Mutational analysis of a minibinder against a Mesorhizobium ClpP peptidase

The surface that the binder covers on peptidase S14 ClpP, from an unclassified Mesorhizobium, runs along the edge of a β-sheet. Nonpolar side chains from the N-terminal helix and its neighbours line one side of this edge, an aromatic patch lies on the other, and acidic loops border the site. The binder, a 76-residue miniprotein, pairs its fourth strand with the sheet and lays its first helix across the aromatic patch. All structures and outcomes described here are computed, and experiments might show different effects on binding.

Target sequence: MIDDTVVTKALDDLKAVRSGEDDLYVEIDTPGGDADGARRLALEFKLFLKHSGRNGYIIGKNTVYSAGVTVLAAFPKACRFLCPQAVLLIHERRLEKDLVLNGPIRSCLQIVREQLALLETAERLENEGFADLVQGSRTSLEELRDHALTNCYLMAARALELGLVEDIAD

Starting binder sequence: MKRKLYAYADDDYVYVYDEEGNLLARMKRKNAKALIGLVLLALLSSEKESSAIQIFSSKELNEKFPIKTPFEFEIN

This is the structural model for those sequences.
């Protein structure tokens, strides 16, 4: 599960690699977790790969779900690998929240506007993540979004066929 | 635990063996640098505490699992 502890440790480990001269190797196995934490990690991996002049590679072992896919997609397609048994889950970010509108009309309008802004931002960030994932693949952003609407489970071989990863490590 | 591994290459593939002669991995030569590191990572992570995301440097991997190779090989 991607949480604050996992993210903090990963950032510290990445900082240690960045301070040296060595290539980066990452292993991921997760049912998902904190989407914002995953985006932070993804940004730091992108910055490392873009500016360090070094190589970085990632492999998904068994489970690369939701927020885990965000981290995987931070690496270019040529640097992404899966174990043969790995499964990707690509789905839309979900919101489960009761919105209570009780009070002056003006206060209620502000509550709705705040939720709308949060949802619009979440959608934009999700599309950026999907765009990262499909870059260089046989799948368009539109096709991926359509699959994500209904929870898309991709076995490693199917992910490879779609061009979402470079190879399967067997 | 420190174990030596052996890597051999032909025109298309790289092969990684343990000291007992067991084939641990066969990988496309264009991806060899990535896949050798990932094999070493798998060996090292079996010895470490589980985490959703594990990060290793090539230095750390090579120190734990030195690989002997008769030839330098390239990725891509």
């Amino acid at each position: 599960m991607i949480d604050d502890t996992v993210v903090t440790k990963a950032l510290d480990d990445l900082k240690a690699v960045r301070s040296g001269e060595d290539d980066l190797y990452v292993e991921i196995d997760t049912p998902g977790g904190d989407a914002d934490g995953a985006r932070r990690l993804a940004l730091e991996f992108k910055l490392f790969l873009k500016h360090s002049g070094r190589n970085g590679y990632i492999i998904g072992k068994n489970t690369v779900y939701s927020a885990g896919v965000t981290v995987l997609a931070a690496f270019p397609k040529a640097c992404r690998f899966l174990c043969p048994q790995a499964v990707l889950l690509i789905h839309e970010r979900r919101l489960e929240k009761d919105l209570v509108l009780n009070g002056p009309i003006r206060s209620c309008l502000q509550i709705v506007r705040e939720q709308l802004a949060l949802l619009e931002t979440a959608e934009r960030l999700e599309n950026e993540g999907f765009a990262d994932l499909v870059q260089g693949s046989r799948t368009s952003l539109e096709e991926l979004r359509d699959h994500a609407l209904t929870n898309c489970y991709l076995m490693a071989a199917r992910a490879l066929e779609l061009g979402l990863v470079e190879d399967i490590a067997d | 635990m420190k174990r030596k591994l052996y890597a051999y290459a032909d025109d298309d593939y790289v092969y990684v063996y343990d000291e007992e002669g067991n084939l641990l991995a066969r990988m496309k030569r264009k991806n060899a640098k990535a896949l050798i590191g990932l094999v070493l990572l798998a060996l090292l992570s079996s010895e470490k505490e589980s985490s959703a995301i594990q990060i290793f440097s090539s230095k750390e991997l090579n120190e734990k699992f030195p690989i002997k190779t008769p030839f330098e090989f390239e990725i891509n």

Each mutant carries one mutation made in the current lead, the best design up to that point, and is compared with it.

For this binder, Ala42 to Gln is predicted to help binding. In the first helix, alanine only grazes target Glu27, while glutamine also reaches lightly toward target Ile59 and Cys83. Binder Leu38 gains contact with target Tyr57, and binder Gln54 loses its side-chain hydrogen bond to Glu27. The longer side chain may fill spare room at the rim, although such light contacts explain little. This mutant becomes the current lead.

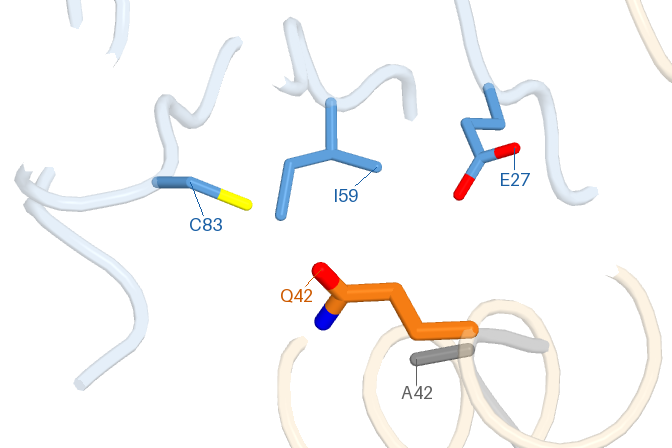
Ala42 to Gln beside target Glu27, Ile59 and Cys83, with the old side chain in gray, the new one in orange and target residues in blue. Dashes in these pictures mark polar contacts in a single prediction; the discussion ignores those that don't recur across predictions.

For the Ile55 to Trp mutant, predicted binding deteriorates sharply. Isoleucine on the fourth strand sits among target Ala10, Asp13, Val26 and Phe45, whereas with tryptophan the binder cannot be placed reliably at all. The indole ring is probably too large for this mostly nonpolar pocket, and Ile55 stays.

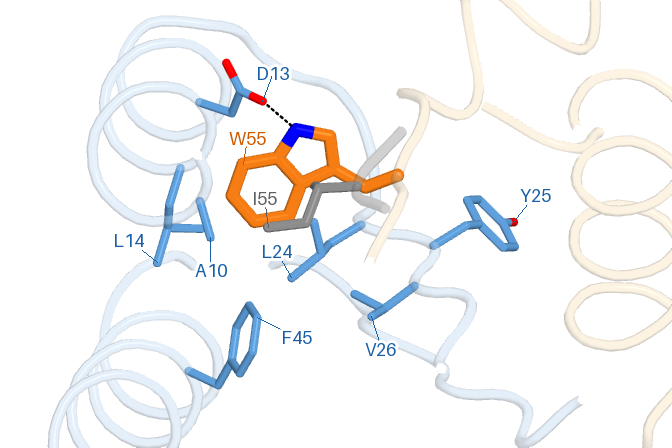
Ile55 to Trp among target Ala10, Asp13, Leu14, Leu24, Tyr25, Val26 and Phe45.

Ser46 to Ala is expected to improve binding. Neither residue at this first-helix position makes lasting contact with the target, and the only changes elsewhere are losses: binder Leu38 leaves target Tyr57, and binder Ile53 leaves target Leu41. The contacts do not explain the gain, but alanine favors helices more than serine does and may steady the fold. The mutation joins Gln42 in the current lead.

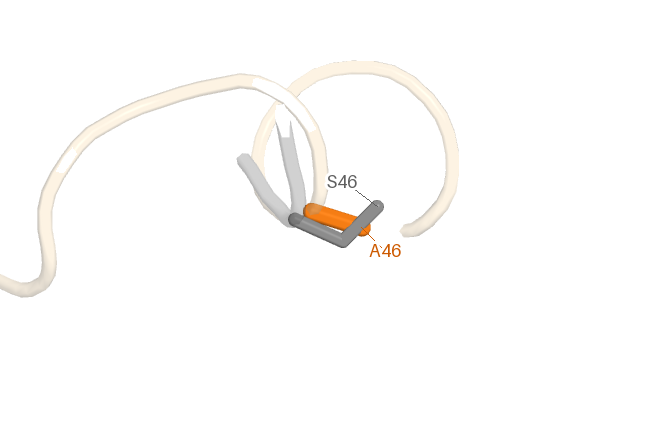
Ser46 to Ala, with no target residue close enough to be drawn.

Ala52 to Pro gives predicted binding about equivalent to that of the current lead. In the loop before the fourth strand, both residues rest against target Val6 and form a backbone hydrogen bond with target Asp29. The loop apparently accommodates the ring, but with no advantage, so alanine is retained.

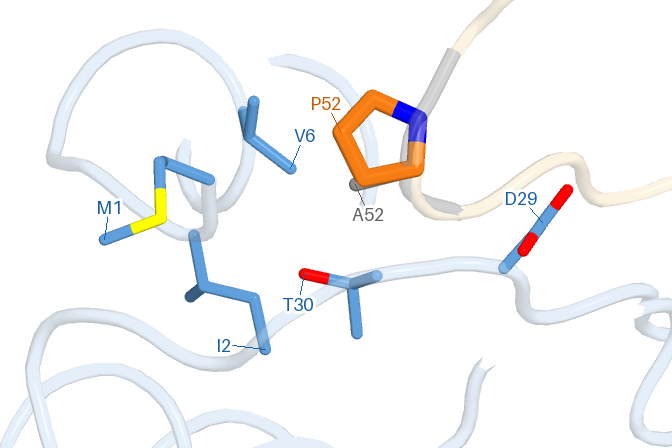
Ala52 to Pro near target Met1, Ile2, Val6, Asp29 and Thr30.

Ala52 to Val, when placed in the current lead, shifts modelled binding unfavorably. Valine keeps the same interactions and adds contact with target Met1 and Thr30, so more contact is not necessarily better. Since alanine and proline both fit, the β-branched shape may crowd the site or strain the loop. Valine is not adopted.

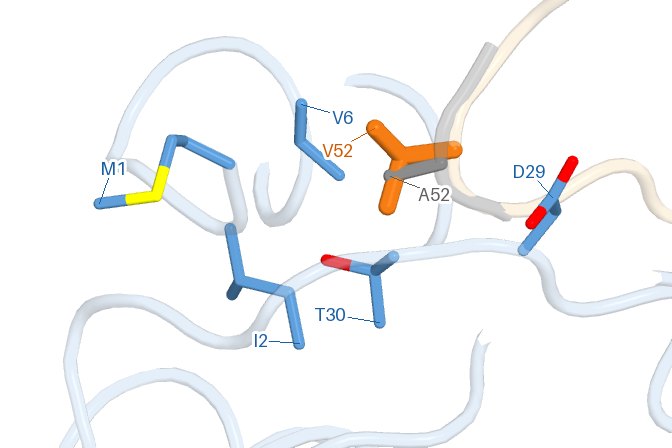
Ala52 to Val near target Met1, Ile2, Val6, Asp29 and Thr30.

Engineered into the current lead, Ala34 to Gly greatly loosens predicted binding. The methyl group on the first helix lies against target Tyr57 and Phe81, but glycine merely brushes Tyr25 and Tyr57. Binder Lys33 also loses its salt bridge to target Asp23, although binder Asn31 and Leu38 gain contacts. Glycine probably both leaves a cavity and makes the helix more flexible, and Ala34 is kept.

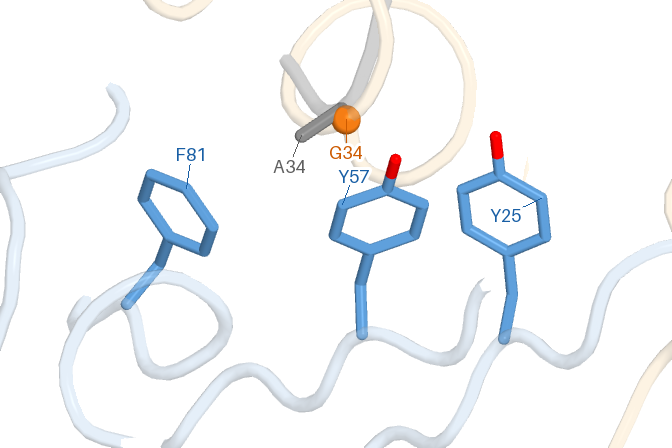
Ala34 to Gly beside target Tyr25, Tyr57 and Phe81.

For this binder, Leu61 to Phe is predicted to hinder binding severely. Leucine in the second helix leans on target Tyr25. Phenylalanine finds no stable contact, and binder Ser58 no longer lies against target Asp23 and Tyr25. The rigid ring may displace this short helix, a cost that new hydrogen bonds elsewhere do not appear to repay. The lead is unchanged.

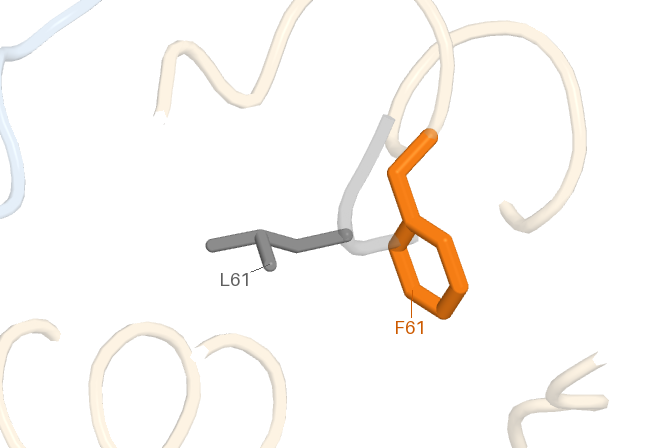
Leu61 to Phe, with the old binder laid onto the new pose and no target residue close enough to be drawn.

For the Lys59 to Glu mutant, binding is expected to deteriorate greatly. Lysine in the second helix lies against target Asp22, so the mutation brings negative charges together. Binder Ser58 gains a hydrogen bond to Asp22 but loses contact with target Tyr25. Repulsion from the acidic loop is the likely cause, and lysine remains.

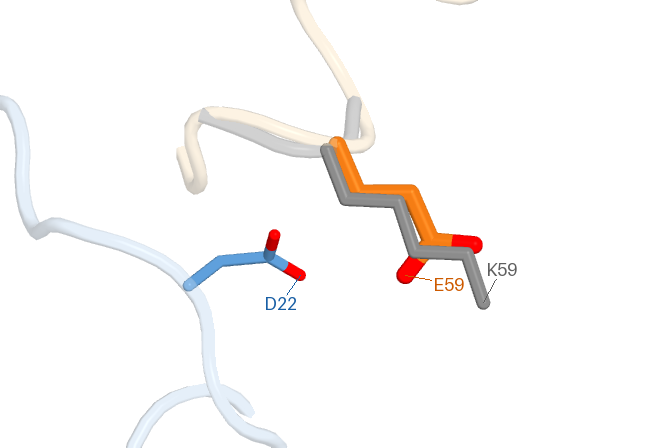
Lys59 to Glu beside target Asp22.

Ser58 to Asp strongly impairs computed binding. Serine in the second helix hydrogen-bonds to the backbone of target Asp23 and nestles against that residue and Tyr25; aspartate keeps none of this. Contacts also shift at the target's C-terminal end, away from binder Leu35 and toward Arg26 and Met27. A carboxylate probably cannot replace the small hydroxyl so close to an acidic loop, and the mutant is set aside.

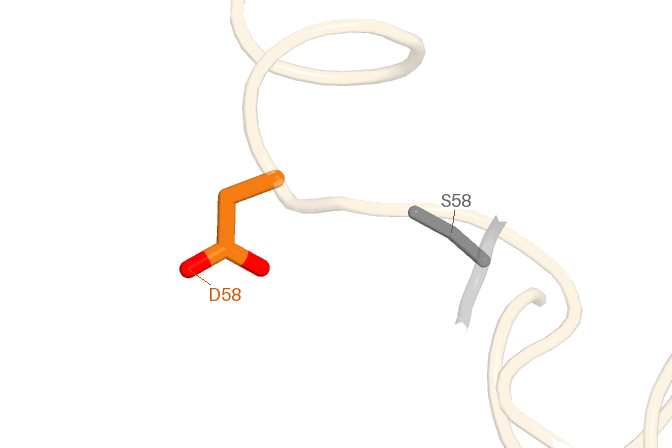
Ser58 to Asp, with the old binder laid onto the new pose and no target residue close enough to be drawn.

Ala25 to Leu gives much weaker predicted binding than the current lead. Alanine on the third strand just reaches target Asp170, while leucine has no persistent target contact. Binder Leu38 gains target Tyr57, and binder Ser58 loses target Tyr25. These changes hardly account for so large an effect, though the extra bulk may disturb the binder's own packing. Alanine stays.

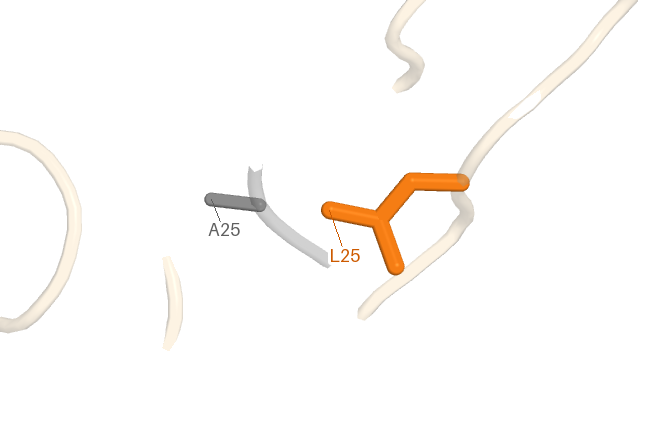
Ala25 to Leu, with the old binder laid onto the new pose and no target residue close enough to be drawn.

Ile55 to Arg, when placed in the current lead, shifts predicted binding very unfavorably. As with tryptophan, no dependable arrangement of the complex emerges. Although target Asp13 is nearby, a long, charged side chain seems ill suited to the space beside target Ala10, Val26 and Phe45. Isoleucine is again retained.

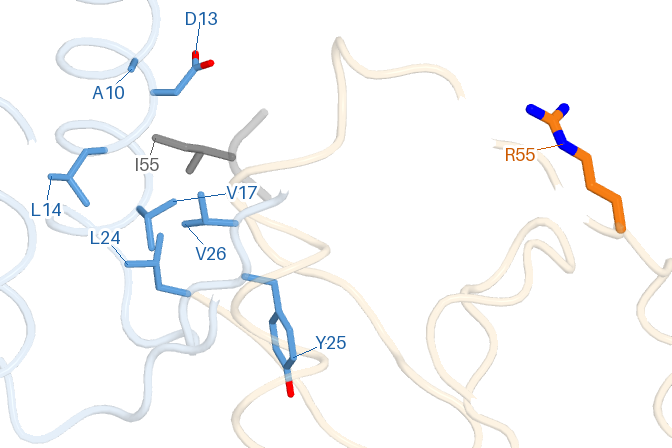
Ile55 to Arg, with the mutant laid onto the earlier design's pose, among target Ala10, Asp13, Leu14, Val17, Leu24, Tyr25 and Val26.

Engineered into the current lead, Leu38 to Thr loosens modelled binding. From the first helix, leucine spans target Tyr25, Ile59 and Phe81, whereas threonine reaches only Ile59. Binder Asn31 gains a hydrogen bond to target Asp167, but the shorter, more polar side chain probably leaves the aromatic patch poorly covered. Leu38 is kept.

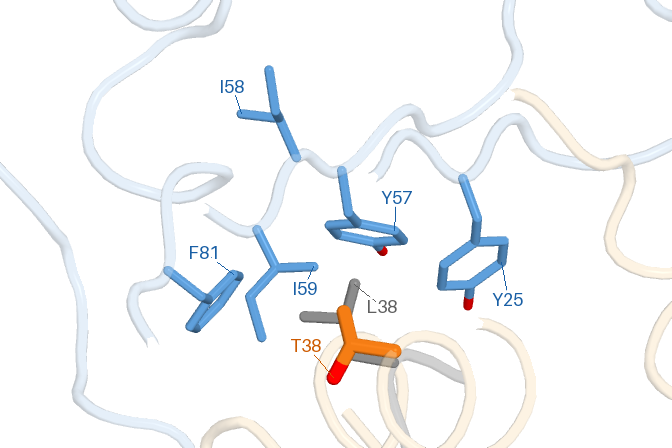
Leu38 to Thr near target Tyr25, Tyr57, Ile58, Ile59 and Phe81.

For this binder, Phe56 to Tyr is predicted to be roughly binding-neutral. This fourth-strand residue engages target Tyr25 through a backbone hydrogen bond, which either side chain permits. The added hydroxyl finds no target partner, and a new contact between binder Leu38 and target Tyr57 brings no evident benefit. The lead keeps phenylalanine.

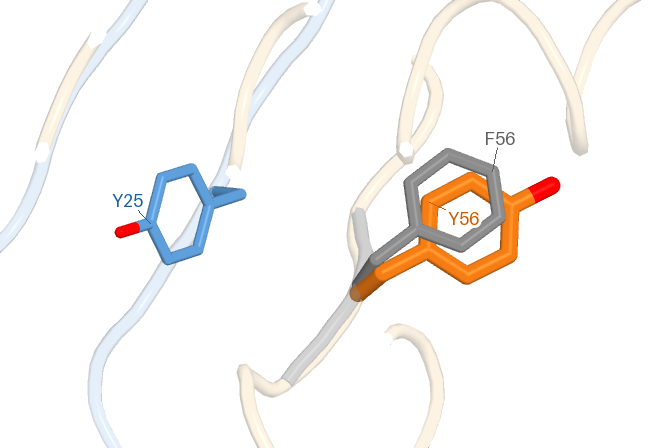
Phe56 to Tyr beside target Tyr25.

For the Leu40 to Ala mutant, predicted binding improves greatly. Neither side chain at this first-helix position holds a contact with the target, but the third strand now engages it: binder Ala25 meets target Ala169, Arg26 forms a backbone hydrogen bond with target Asp170, and Met27 covers target Phe81. Binder Leu35 gives up Phe81 and Ala169. Removing bulk may let the binder settle differently, though a similar shift accompanied Ser58 to Asp and so cannot guarantee a gain. This mutant becomes the current lead.

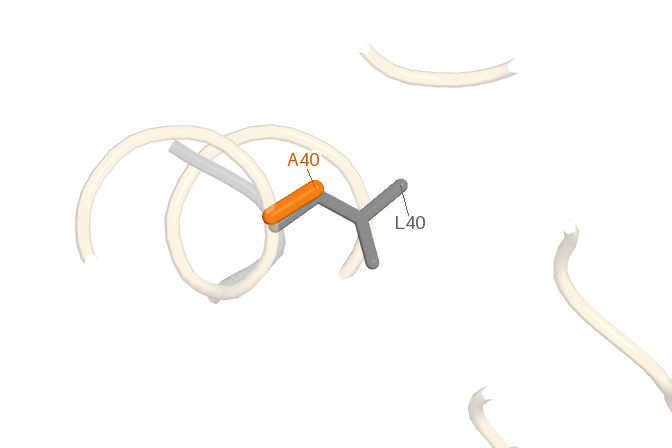
Leu40 to Ala, with no target residue close enough to be drawn.

Ile55 to Leu makes little difference to computed binding. Leucine keeps the contacts with target Ala10, Asp13, Val26 and Phe45 and adds Leu14 and Leu24. Taken with tryptophan and arginine, this suggests a pocket that needs a medium-sized aliphatic side chain but tolerates different branching. The lead retains isoleucine.

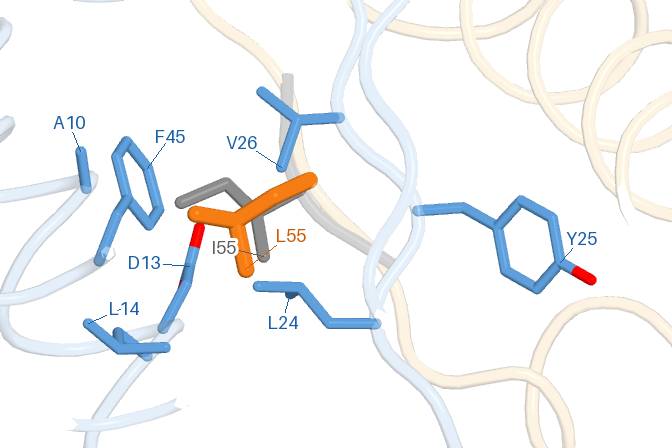
Ile55 to Leu among target Ala10, Asp13, Leu14, Leu24, Tyr25, Val26 and Phe45.

Leu41 to Tyr gives far weaker predicted binding than the current lead. Leucine in the first helix lies along target Tyr25, Val26 and Glu27, while tyrosine only skims Glu27. Binder Ser58 also loses Tyr25, although binder Arg26 gains a salt bridge to target Asp170 and Ile55 reaches target Leu14. The ring probably cannot fit between helix and sheet, and leucine stays.

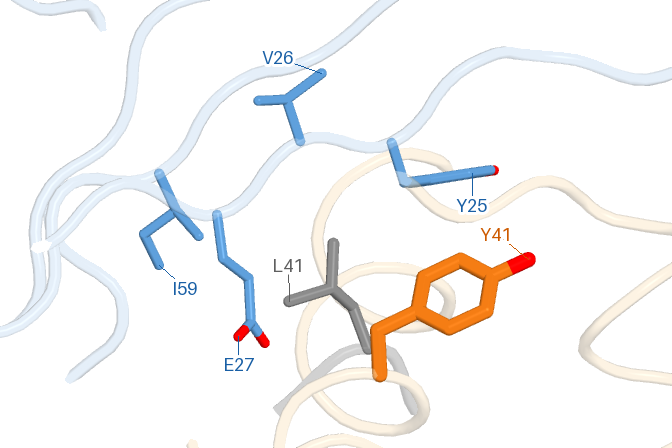
Leu41 to Tyr near target Tyr25, Val26, Glu27 and Ile59.

Ile53 to His, when placed in the current lead, is expected to weaken binding greatly. Isoleucine on the fourth strand is enclosed by target Ile2, Val6, Ile28 and Val71. Histidine makes only glancing contact with target Lys9, and binder Ser58 no longer rests against target Asp23. The polar ring is probably excluded from this hydrophobic pocket, and the mutation is not kept.

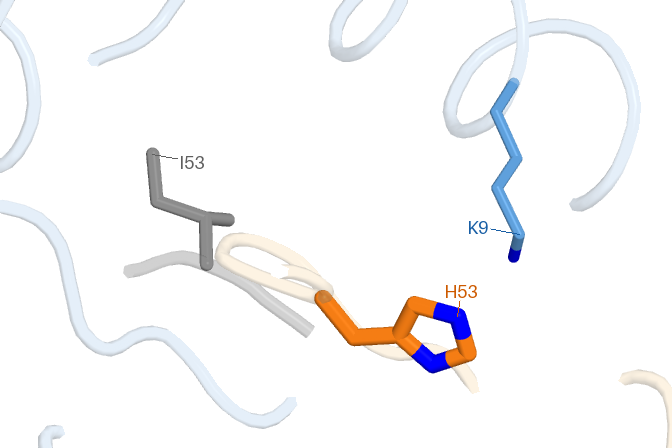
Ile53 to His, with the old binder laid onto the new pose, near target Lys9.

The best design overall carries Ala42 to Gln, Ser46 to Ala and Leu40 to Ala. It is predicted to bind far better than the starting design, and its interface is modelled with confidence.

Final binder sequence: MKRKLYAYADDDYVYVYDEEGNLLARMKRKNAKALIGLVALQLLSAEKESSAIQIFSSKELNEKFPIKTPFEFEIN

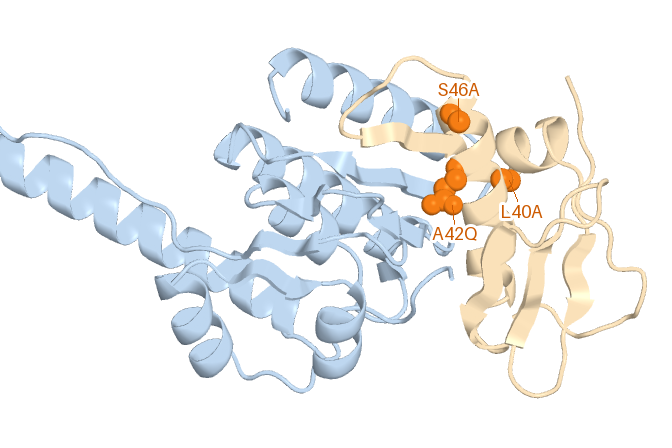
The final complex, with the target in pale blue, the binder in pale orange and the side chains that differ from the start as orange spheres.

Against this target, the predictions favor a binder strand that pairs with the backbone at target Tyr25, Glu27 and Asp29 and inserts medium-sized aliphatic side chains beside it: isoleucine at binder position 53, and isoleucine or leucine at 55. They favor binder Ala34, Leu38, Leu41 and Leu61 over the patch formed by target Tyr25, Tyr57, Ile59 and Phe81, and binder Ser58 and Lys59 against the acidic loop at target Asp22 and Asp23. The gains lie outside this core, with glutamine at binder position 42 and alanine at 40 and 46, and the final design also uses its third strand to hold the target's C-terminus. The predictions disfavor aromatic or charged replacements in the aliphatic pockets, acidic side chains beside the acidic loop, leucine at binder position 25, valine at 52, and any shortening of the side chains at 34 and 38.